Engineer: A phenylalanine on a strand of Holliday junction resolvase sits against a cluster of hydrophobic side chains from this nanobody's CDR2.

The target is: MPDAVNPSIGAKAPPPFVSFFVPGKSAPQGSKRHVGRGHMVESSKDLKPWRSDVAVFAQQAMAGRPIYVETALAMELTFVLPRPLSLPKTKPTPPAIKKPDTDKLERAILDALTHVVYDDDSRVIDLHGRKRTAEIGETPGVSIFIAPATEWNWR

The starting binder is: QVQLVESGGGSVQAGGSLRLSCAASGKNLRQYVLGWFRQAPGKEREGVAALFIEFGLTYYADSVKGRFTVSLDNAKNTVYLQMNSLKPEDTALYYCAAATRDGTEFYDPSEVDYWGQGTQVTVSA

Predicted complex (target, then binder):
């Protein structure tokens, strides 16, 4: 059983898990757009600020504990995407079947957490991502849970 | 704000079972960890079980593993604690708790954002 308050694990050990929510509009990474003359650039100009926010919230959640190094990790992500402004409030919450793609949203998180939560995202051997549309009154953002793969039963 | 209402406490003989309920209401509930703490007379409040609502992940204190099960009825926003094979040492006031999970700790009562009123569980020898 993981015991987050066990003195033998203290402030000098990586945590038994880290969990946090980052409010905001999730931005995809790896989407490209053509800008002429054969050049392609990252299409989301919001990516850098988003990754910065993710890193800040992650750093606060880690509370000064050492990051995971060479540790097999499991990660759960839920992207809560903004409800379309054009959708009447009386309509049911639609499934999130439009862009941005879930894998590109995941890429942004994985990169943002490198050297904040873990030394390399290759440590993540079990990744579960999902996206959904925010309910009325729900704050959009991303819910994140990370733990050593051997410490938690997933599913 | 989040409100938590427990029910289901009572008296039972050792070896018996009880099911506690915690009805949660409020905004952004899926971004909370709901859990159960207990406090026996003369002891510190201790964490028993936790459920990460968004992920459906569960966690148990060693003293209750295999005997207690936490589950979620998402339609009712209600978390249940099924307590089997009860022992006299399980006698305590049981609290439902909710915390925004920005951190690495669930067992620290000071990190809890919202508490229920508590429901008494008494296990007779």
């Amino acid at each position: 059983m993981p015991d987050a308050v066990n003195p033998s694990i203290g402030a000098k050990a990586p945590p038994p898990f880290v969990s946090f929510f980052v409010p905001g509009k999730s931005a995809p990474q790896g989407s490209k757009r053509h800008v002429g003359r054969g050049h392609m650039v990252e299409s989301s100009k919001d990516l850098k600020p988003w990754r910065s926010d993710v890193a800040v919230f992650a750093q606060q959640a880690m509370a000064g504990r050492p990051i995971y190094v060479e540790t097999a990790l499991a990660m759960e992500l839920t992207f809560v995407l903004p409800r379309p402004l054009s959708l009447p409030k009386t309509k049911p919450t639609p499934p999130a079947i439009k862009k941005p793609d879930t894998d590109k949203l995941e890429r942004a998180i994985l990169d943002a957490l490198t050297h904040v939560v873990y030394d390399d995202d290759s440590r993540v051997i079990d990744l579960h991502g999902r996206k959904r549309t925010a309910e009325i009154g729900e704050t959009p953002g991303v819910s994140i849970f990370i733990a050593p793969a051997t410490e938690w039963n997933w599913r | 704000q989040v409100q938590l209402v427990e029910s289901g406490g009572g008296s039972v003989q050792a070896g018996g079972s009880l099911r506690l309920s915690c009805a949660a209401s409020g905004k952004n509930l899926r971004q909370y960890v709901l859990g159960w703490f207990r406090q026996a007379p003369g002891k510190e409040r201790e964490g028993v079980a936790a459920l990460f609502i968004e992920f459906g992940l569960t966690y148990y204190a060693d003293s209750v593993k295999g005997r207690f099960t936490v589950s979620l009825d998402n339609a009712k926003n209600t978390v249940y604690l099924q307590m089997n094979s009860l022992k006299p040492e399980d006698t305590a006031l049981y609290y439902c708790a909710a915390a925004t999970r920005d951190g690495t700790e669930f067992y620290d009562p000071s990190e809890v954002d919202y508490w229920g009123q508590g429901t008494q569980v008494t296990v007779s020898a």

Analyst: That is target Phe145, numbering sequentially along each chain, with no antibody scheme. All structures and binding changes here are computed, not measured.

Engineer: Binder Phe55, in CDR2, rests against target Glu76, Leu77, Ser143, Ile144 and Phe145. True or false: Phe55Leu weakens binding.

Analyst: True, predicted binding is far weaker, with no reliable pose. Leucine probably cannot cover these strands as the ring does.

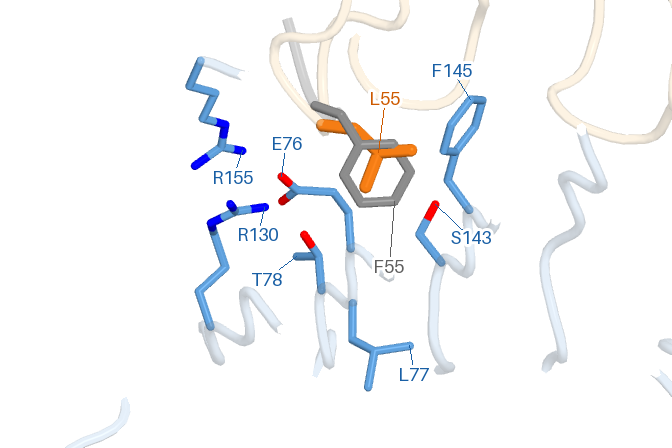
Phe55Leu, old side chain gray and new orange, with target residues including Glu76 and Phe145 in blue. Here and below, any dashes link polar atoms that lie close in one sampled model; the text goes by what most predictions agree on, which may be fewer bonds.

Engineer: Binder Glu54, in CDR2, hydrogen-bonds to target Thr78 and salt-bridges Arg132. CDR3's Asp102 contacts target Phe20 and the Phe21 backbone. What happens with Glu54Phe/Asp102Glu?

Analyst: Predicted binding drops sharply, and placement becomes uncertain. Losing the salt bridge could explain it, but neither mutation is isolated.

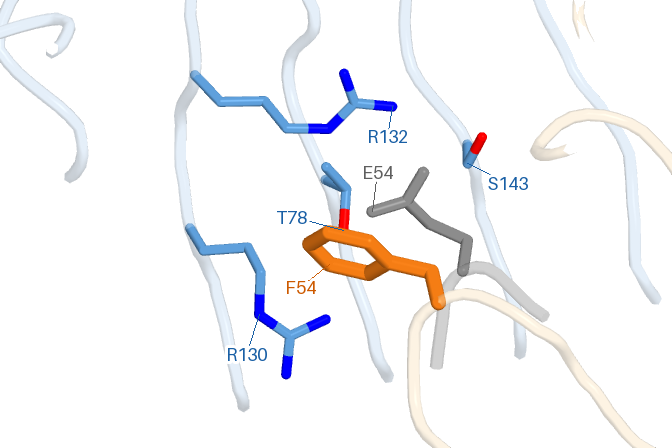
Glu54Phe laid onto the earlier pose, near target Thr78 and Arg132.

Engineer: Binder Leu57 touches target Phe145 and Trp154, beside the strands under binder Phe55. Does Phe55Thr/Leu57Arg outperform the start?

Analyst: No, it is predicted to underperform badly and has no dependable pose. Together, the mutations likely strip away too much hydrophobic surface.

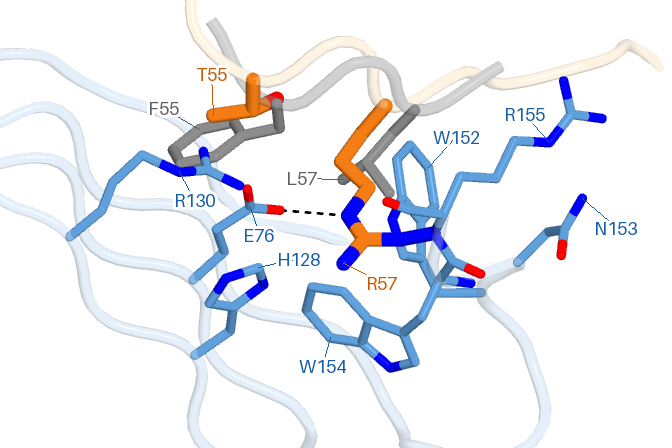
Phe55Thr/Leu57Arg with target Glu76, Trp152 and Trp154.

Engineer: Classify Asp102Asn, where the binder meets target Phe20 and Phe21: is binding increased, decreased or unchanged?

Analyst: Increased, in the prediction, making this the current lead. Asparagine keeps both contacts, while binder Asn28 gains a hydrogen bond to the target's Gly137 backbone. A neutral amide may be easier to bury beside aromatic rings.

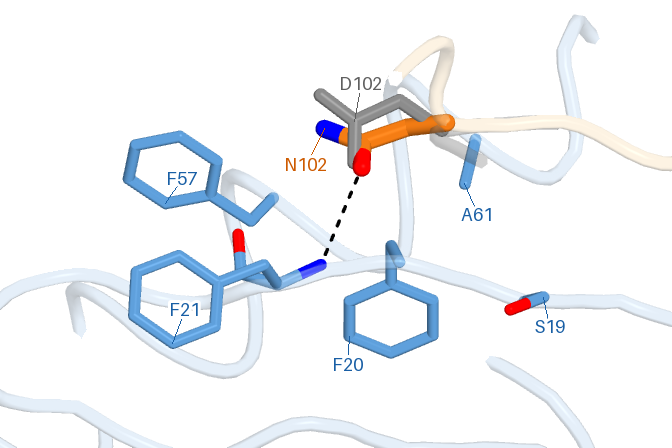
Asp102Asn with target Phe20 and Phe21.

Engineer: Binder Phe55 still covers the same patch around target Phe145. Could Phe55Leu cost this lead some grip?

Analyst: Yes, the modelled grip loosens, and the pose is unreliable. Losses in both backgrounds suggest that hydrophobicity alone cannot replace the ring.

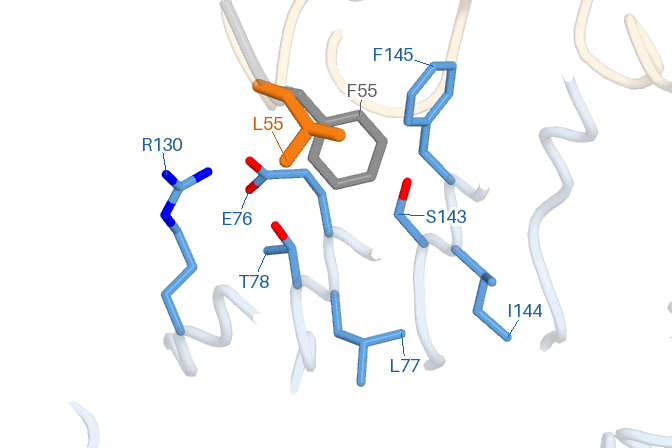
Phe55Leu with target Ser143, Ile144 and Phe145.

Engineer: Binder Glu54 touches target Thr78 and pairs with Arg132. True or false: Glu54Thr binds less well than the lead.

Analyst: True, far less well by prediction, with no trustworthy pose. Short, neutral threonine cannot form the salt bridge, which is the likely cost.

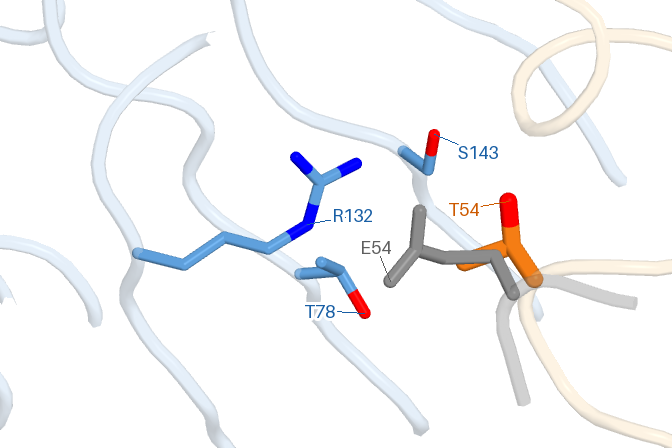
Glu54Thr with target Thr78 and Arg132.

Engineer: In the lead's CDR3, Arg101 has no steady partner, and Thr104 touches target Pro15 and Val18. What does Arg101Ile/Thr104Ser do?

Analyst: Predicted binding increases, and this becomes the current lead. The isoleucine meets target Ser19, while the serine keeps target Pro15 and hydrogen-bonds to Arg65, although binder Asn102 loses its contacts. Either mutation could be responsible.

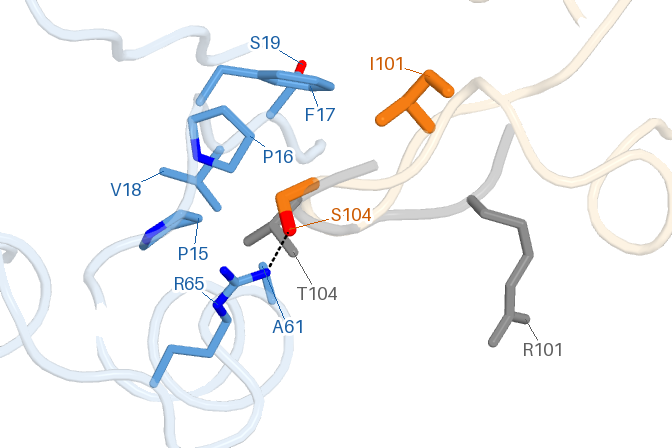
Arg101Ile/Thr104Ser with target Pro15, Ser19 and Arg65.

Engineer: Binder Asn28, in CDR1, only grazes target Gly137 and Glu138. Does Asn28Ser outperform the lead?

Analyst: No, they are predicted to perform alike, so asparagine stays. Serine makes no lasting contact, and there was apparently little to lose.

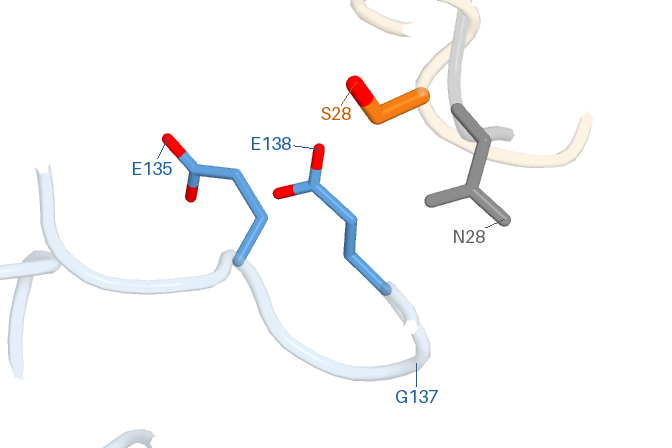
Asn28Ser with target Gly137 and Glu138.

Engineer: Binder Leu57 now touches just target Phe145. How would you classify the effect of Leu57Lys?

Analyst: A large increase in predicted binding, giving a new lead. Lysine still lies against target Phe145 and adds a salt bridge to Glu76. Its long chain plausibly preserves the packing while delivering a complementary charge. Binder Ile101 also settles against target Phe20 and Phe21.

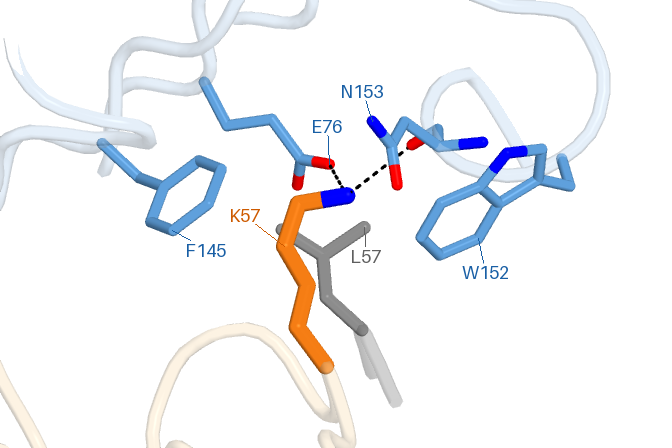
Leu57Lys with target Glu76 and Phe145.

Engineer: Binder Phe52, in CDR2, nestles against target Phe17 and Phe145. Could Phe52Pro cost some grip?

Analyst: Yes, the computed grip loosens greatly. Proline touches target Ser19 and Phe145 but misses Phe17, probably breaking up the aromatic cluster and constraining the loop.

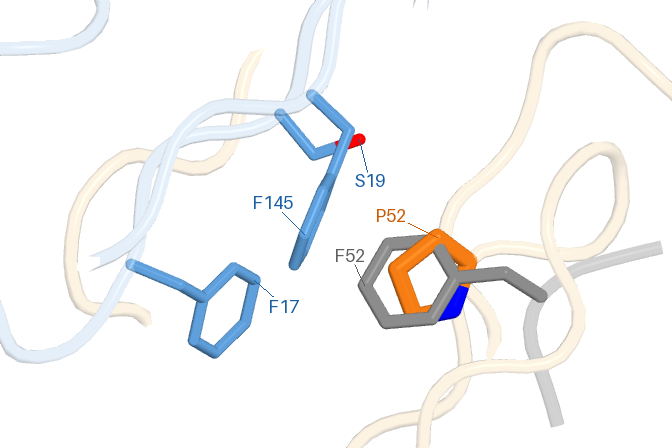
Phe52Pro with target Phe17, Ser19 and Phe145.

Engineer: Binder Glu54 bonds with target Thr78 and Arg132 but lies near the like-charged Glu138. True or false: Glu54Trp weakens binding.

Analyst: True, predicted binding falls steeply, with no convincing pose. Every replacement tried here removes the charge, so attraction to target Arg132 seems to outweigh any repulsion.

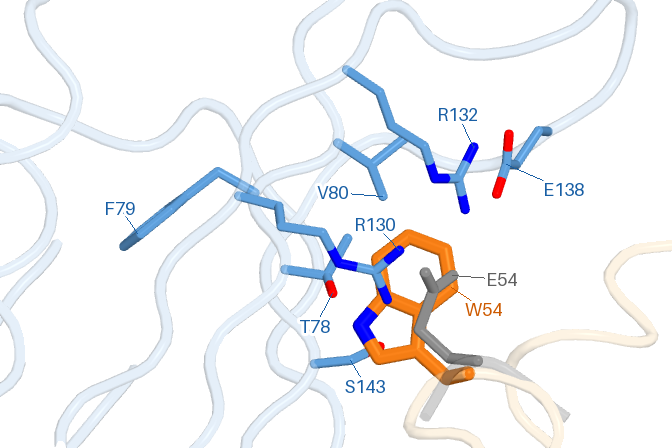
Glu54Trp laid onto the earlier pose, near target Thr78, Arg132 and Glu138.

Engineer: Binder Ile101 touches target Phe20, Phe21 and Ser143, and its backbone hydrogen-bonds to Ser19. What follows from Ile101Pro?

Analyst: Modelled binding decreases sharply. Proline touches only target Ser19, and binder Asn28 loses its hydrogen bonds to target Thr139. Proline's rigid backbone, which lacks an amide hydrogen, may fit this strand poorly.

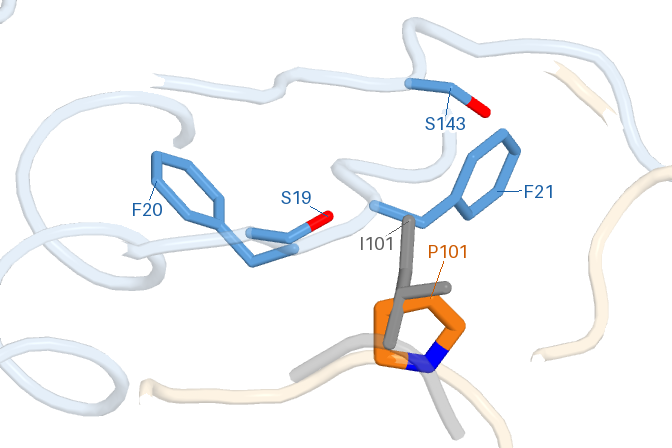
Ile101Pro with target Ser19, Phe20 and Phe21.

Engineer: Binder Phe52 meets target Phe17 and Phe145, and binder Asn102 again meets target Phe20 and Phe21. Does Phe52Thr/Asn102Met beat the lead?

Analyst: No, it underperforms in the prediction, and the pose shifts. Threonine keeps only target Phe145, while methionine moves to target Phe17 and the Ser19 backbone. Lost aromatic packing may contribute, but the effects cannot be separated.

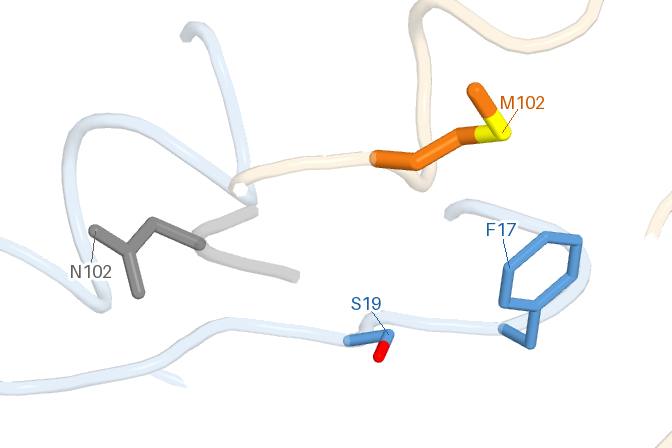
Asn102Met near target Phe17 and Ser19, with the old binder laid onto the new pose.

Engineer: Binder Ser104 now contacts only target Pro15. Classify Ser104Ile.

Analyst: Predicted binding is essentially unchanged, so serine stays. Isoleucine reaches target Val18 and Arg65 as well, yet the extra contact brings no evident benefit.

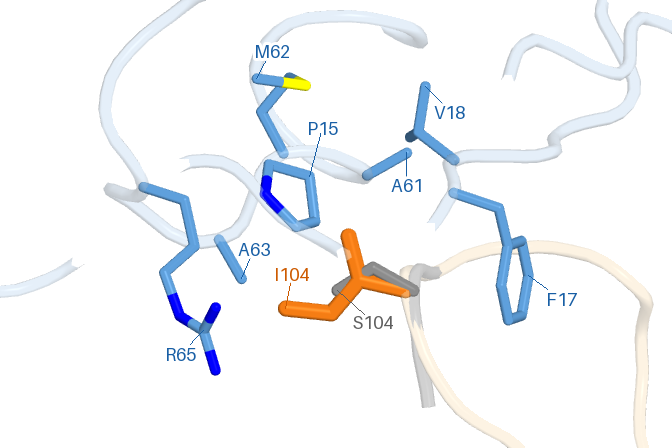
Ser104Ile with target Pro15, Val18 and Arg65.

Engineer: Binder Gly103 shares a backbone hydrogen bond with target Ser19. Could Gly103Tyr loosen the grip?

Analyst: Yes, the predicted loss is large. Tyrosine lies against target Val18, Ala63 and Arg65, but the pose shifts and binder Ile101 leaves target Phe20 and Phe21. The ring probably has no room in the original arrangement.

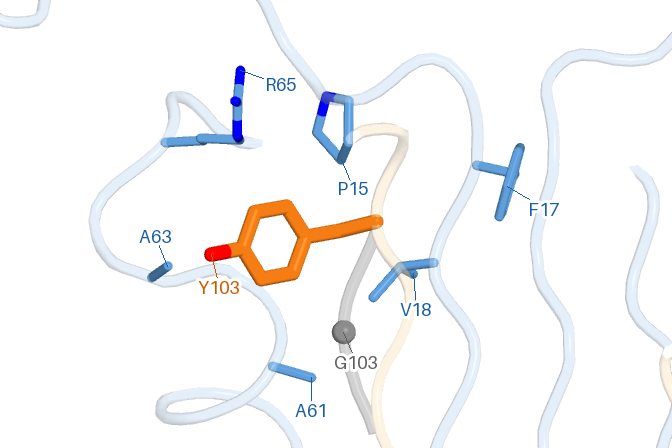
Gly103Tyr near target Val18, Ala63 and Arg65, with the old binder laid onto the new pose.

Engineer: Binder Asn28 hydrogen-bonds to target Thr139, and binder Phe55 covers target Glu76 and Ser143 through Phe145. True or false: Asn28Arg/Phe55Tyr binds less well.

Analyst: True, this mutant is predicted to bind far less well and cannot be placed reliably. The added hydroxyl may fit badly, though the arginine could also be responsible.

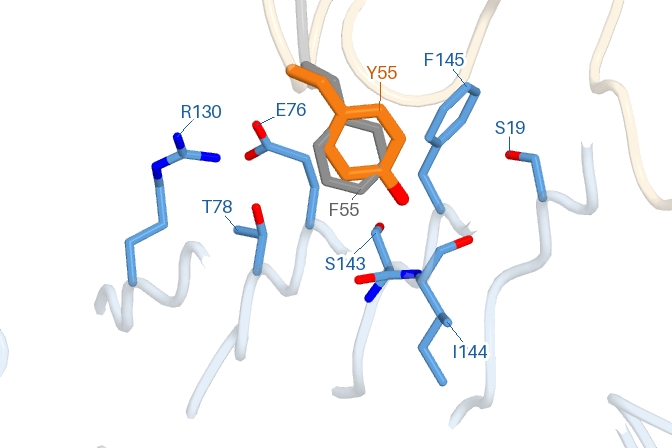
Phe55Tyr with target Glu76, Ser143 and Phe145.

Engineer: Suppose Gly103Asn goes in, where the binder's backbone pairs with target Ser19. What happens?

Analyst: Computed binding decreases. That bond survives, and binder Ile101 adds a backbone bond to target Phe20, so the contacts don't explain it. Glycine's flexibility may matter.

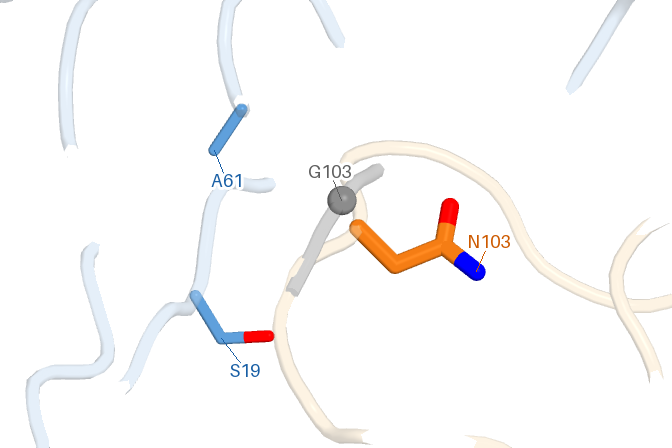
Gly103Asn with target Ser19 and Ala61.

Engineer: Binder Thr100 has no stable contact, while Ile101 lies along target Ser19 through Phe21. Does Thr100Ser/Ile101Arg outperform the lead?

Analyst: No, it falls far short in the prediction. Serine stays unengaged, arginine hydrogen-bonds to target Gln60, and binder Asn102 loses its contacts. Lost isoleucine packing is a plausible cause, though it isn't isolated.

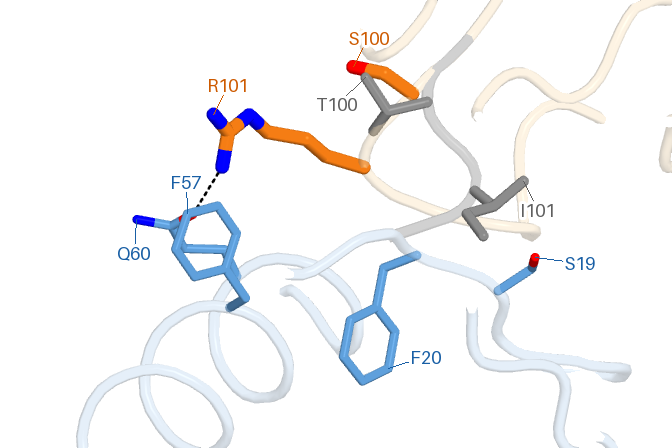
Thr100Ser/Ile101Arg near target Phe20 and Gln60, with the old binder laid onto the new pose.

Engineer: Which design comes out best overall?

Analyst: The Leu57Lys/Arg101Ile/Asp102Asn/Thr104Ser mutant, with a confidently modelled interface and far better predicted binding than the start.

Its sequence is: QVQLVESGGGSVQAGGSLRLSCAASGKNLRQYVLGWFRQAPGKEREGVAALFIEFGKTYYADSVKGRFTVSLDNAKNTVYLQMNSLKPEDTALYYCAAATINGSEFYDPSEVDYWGQGTQVTVSA

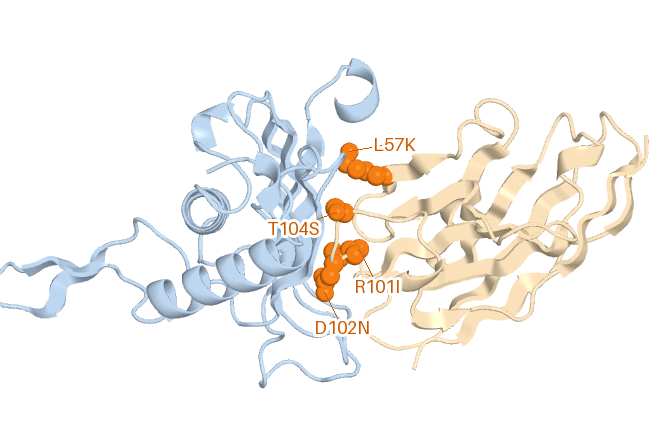
The final complex, target pale blue and binder pale orange, with side chains that differ from the start as orange spheres.

Engineer: What does this target want from a binder?

Analyst: The predictions favor a CDR2 that combines aromatic packing with matched charges. Binder Phe52 and Phe55 flank target Phe145, binder Glu54 pairs with target Arg132, and binder Lys57 pairs with target Glu76.

Along the target's Ser19 to Phe21 strand, they favor a CDR3 with hydrophobic Ile101, neutral Asn102 and small, flexible Gly103. Binder position 104 accepts serine or isoleucine, and position 28 tolerates serine where its contacts are faint.

They disfavor leucine at binder position 55, removing the acid at 54, proline at 52 or 101, and added bulk at 103.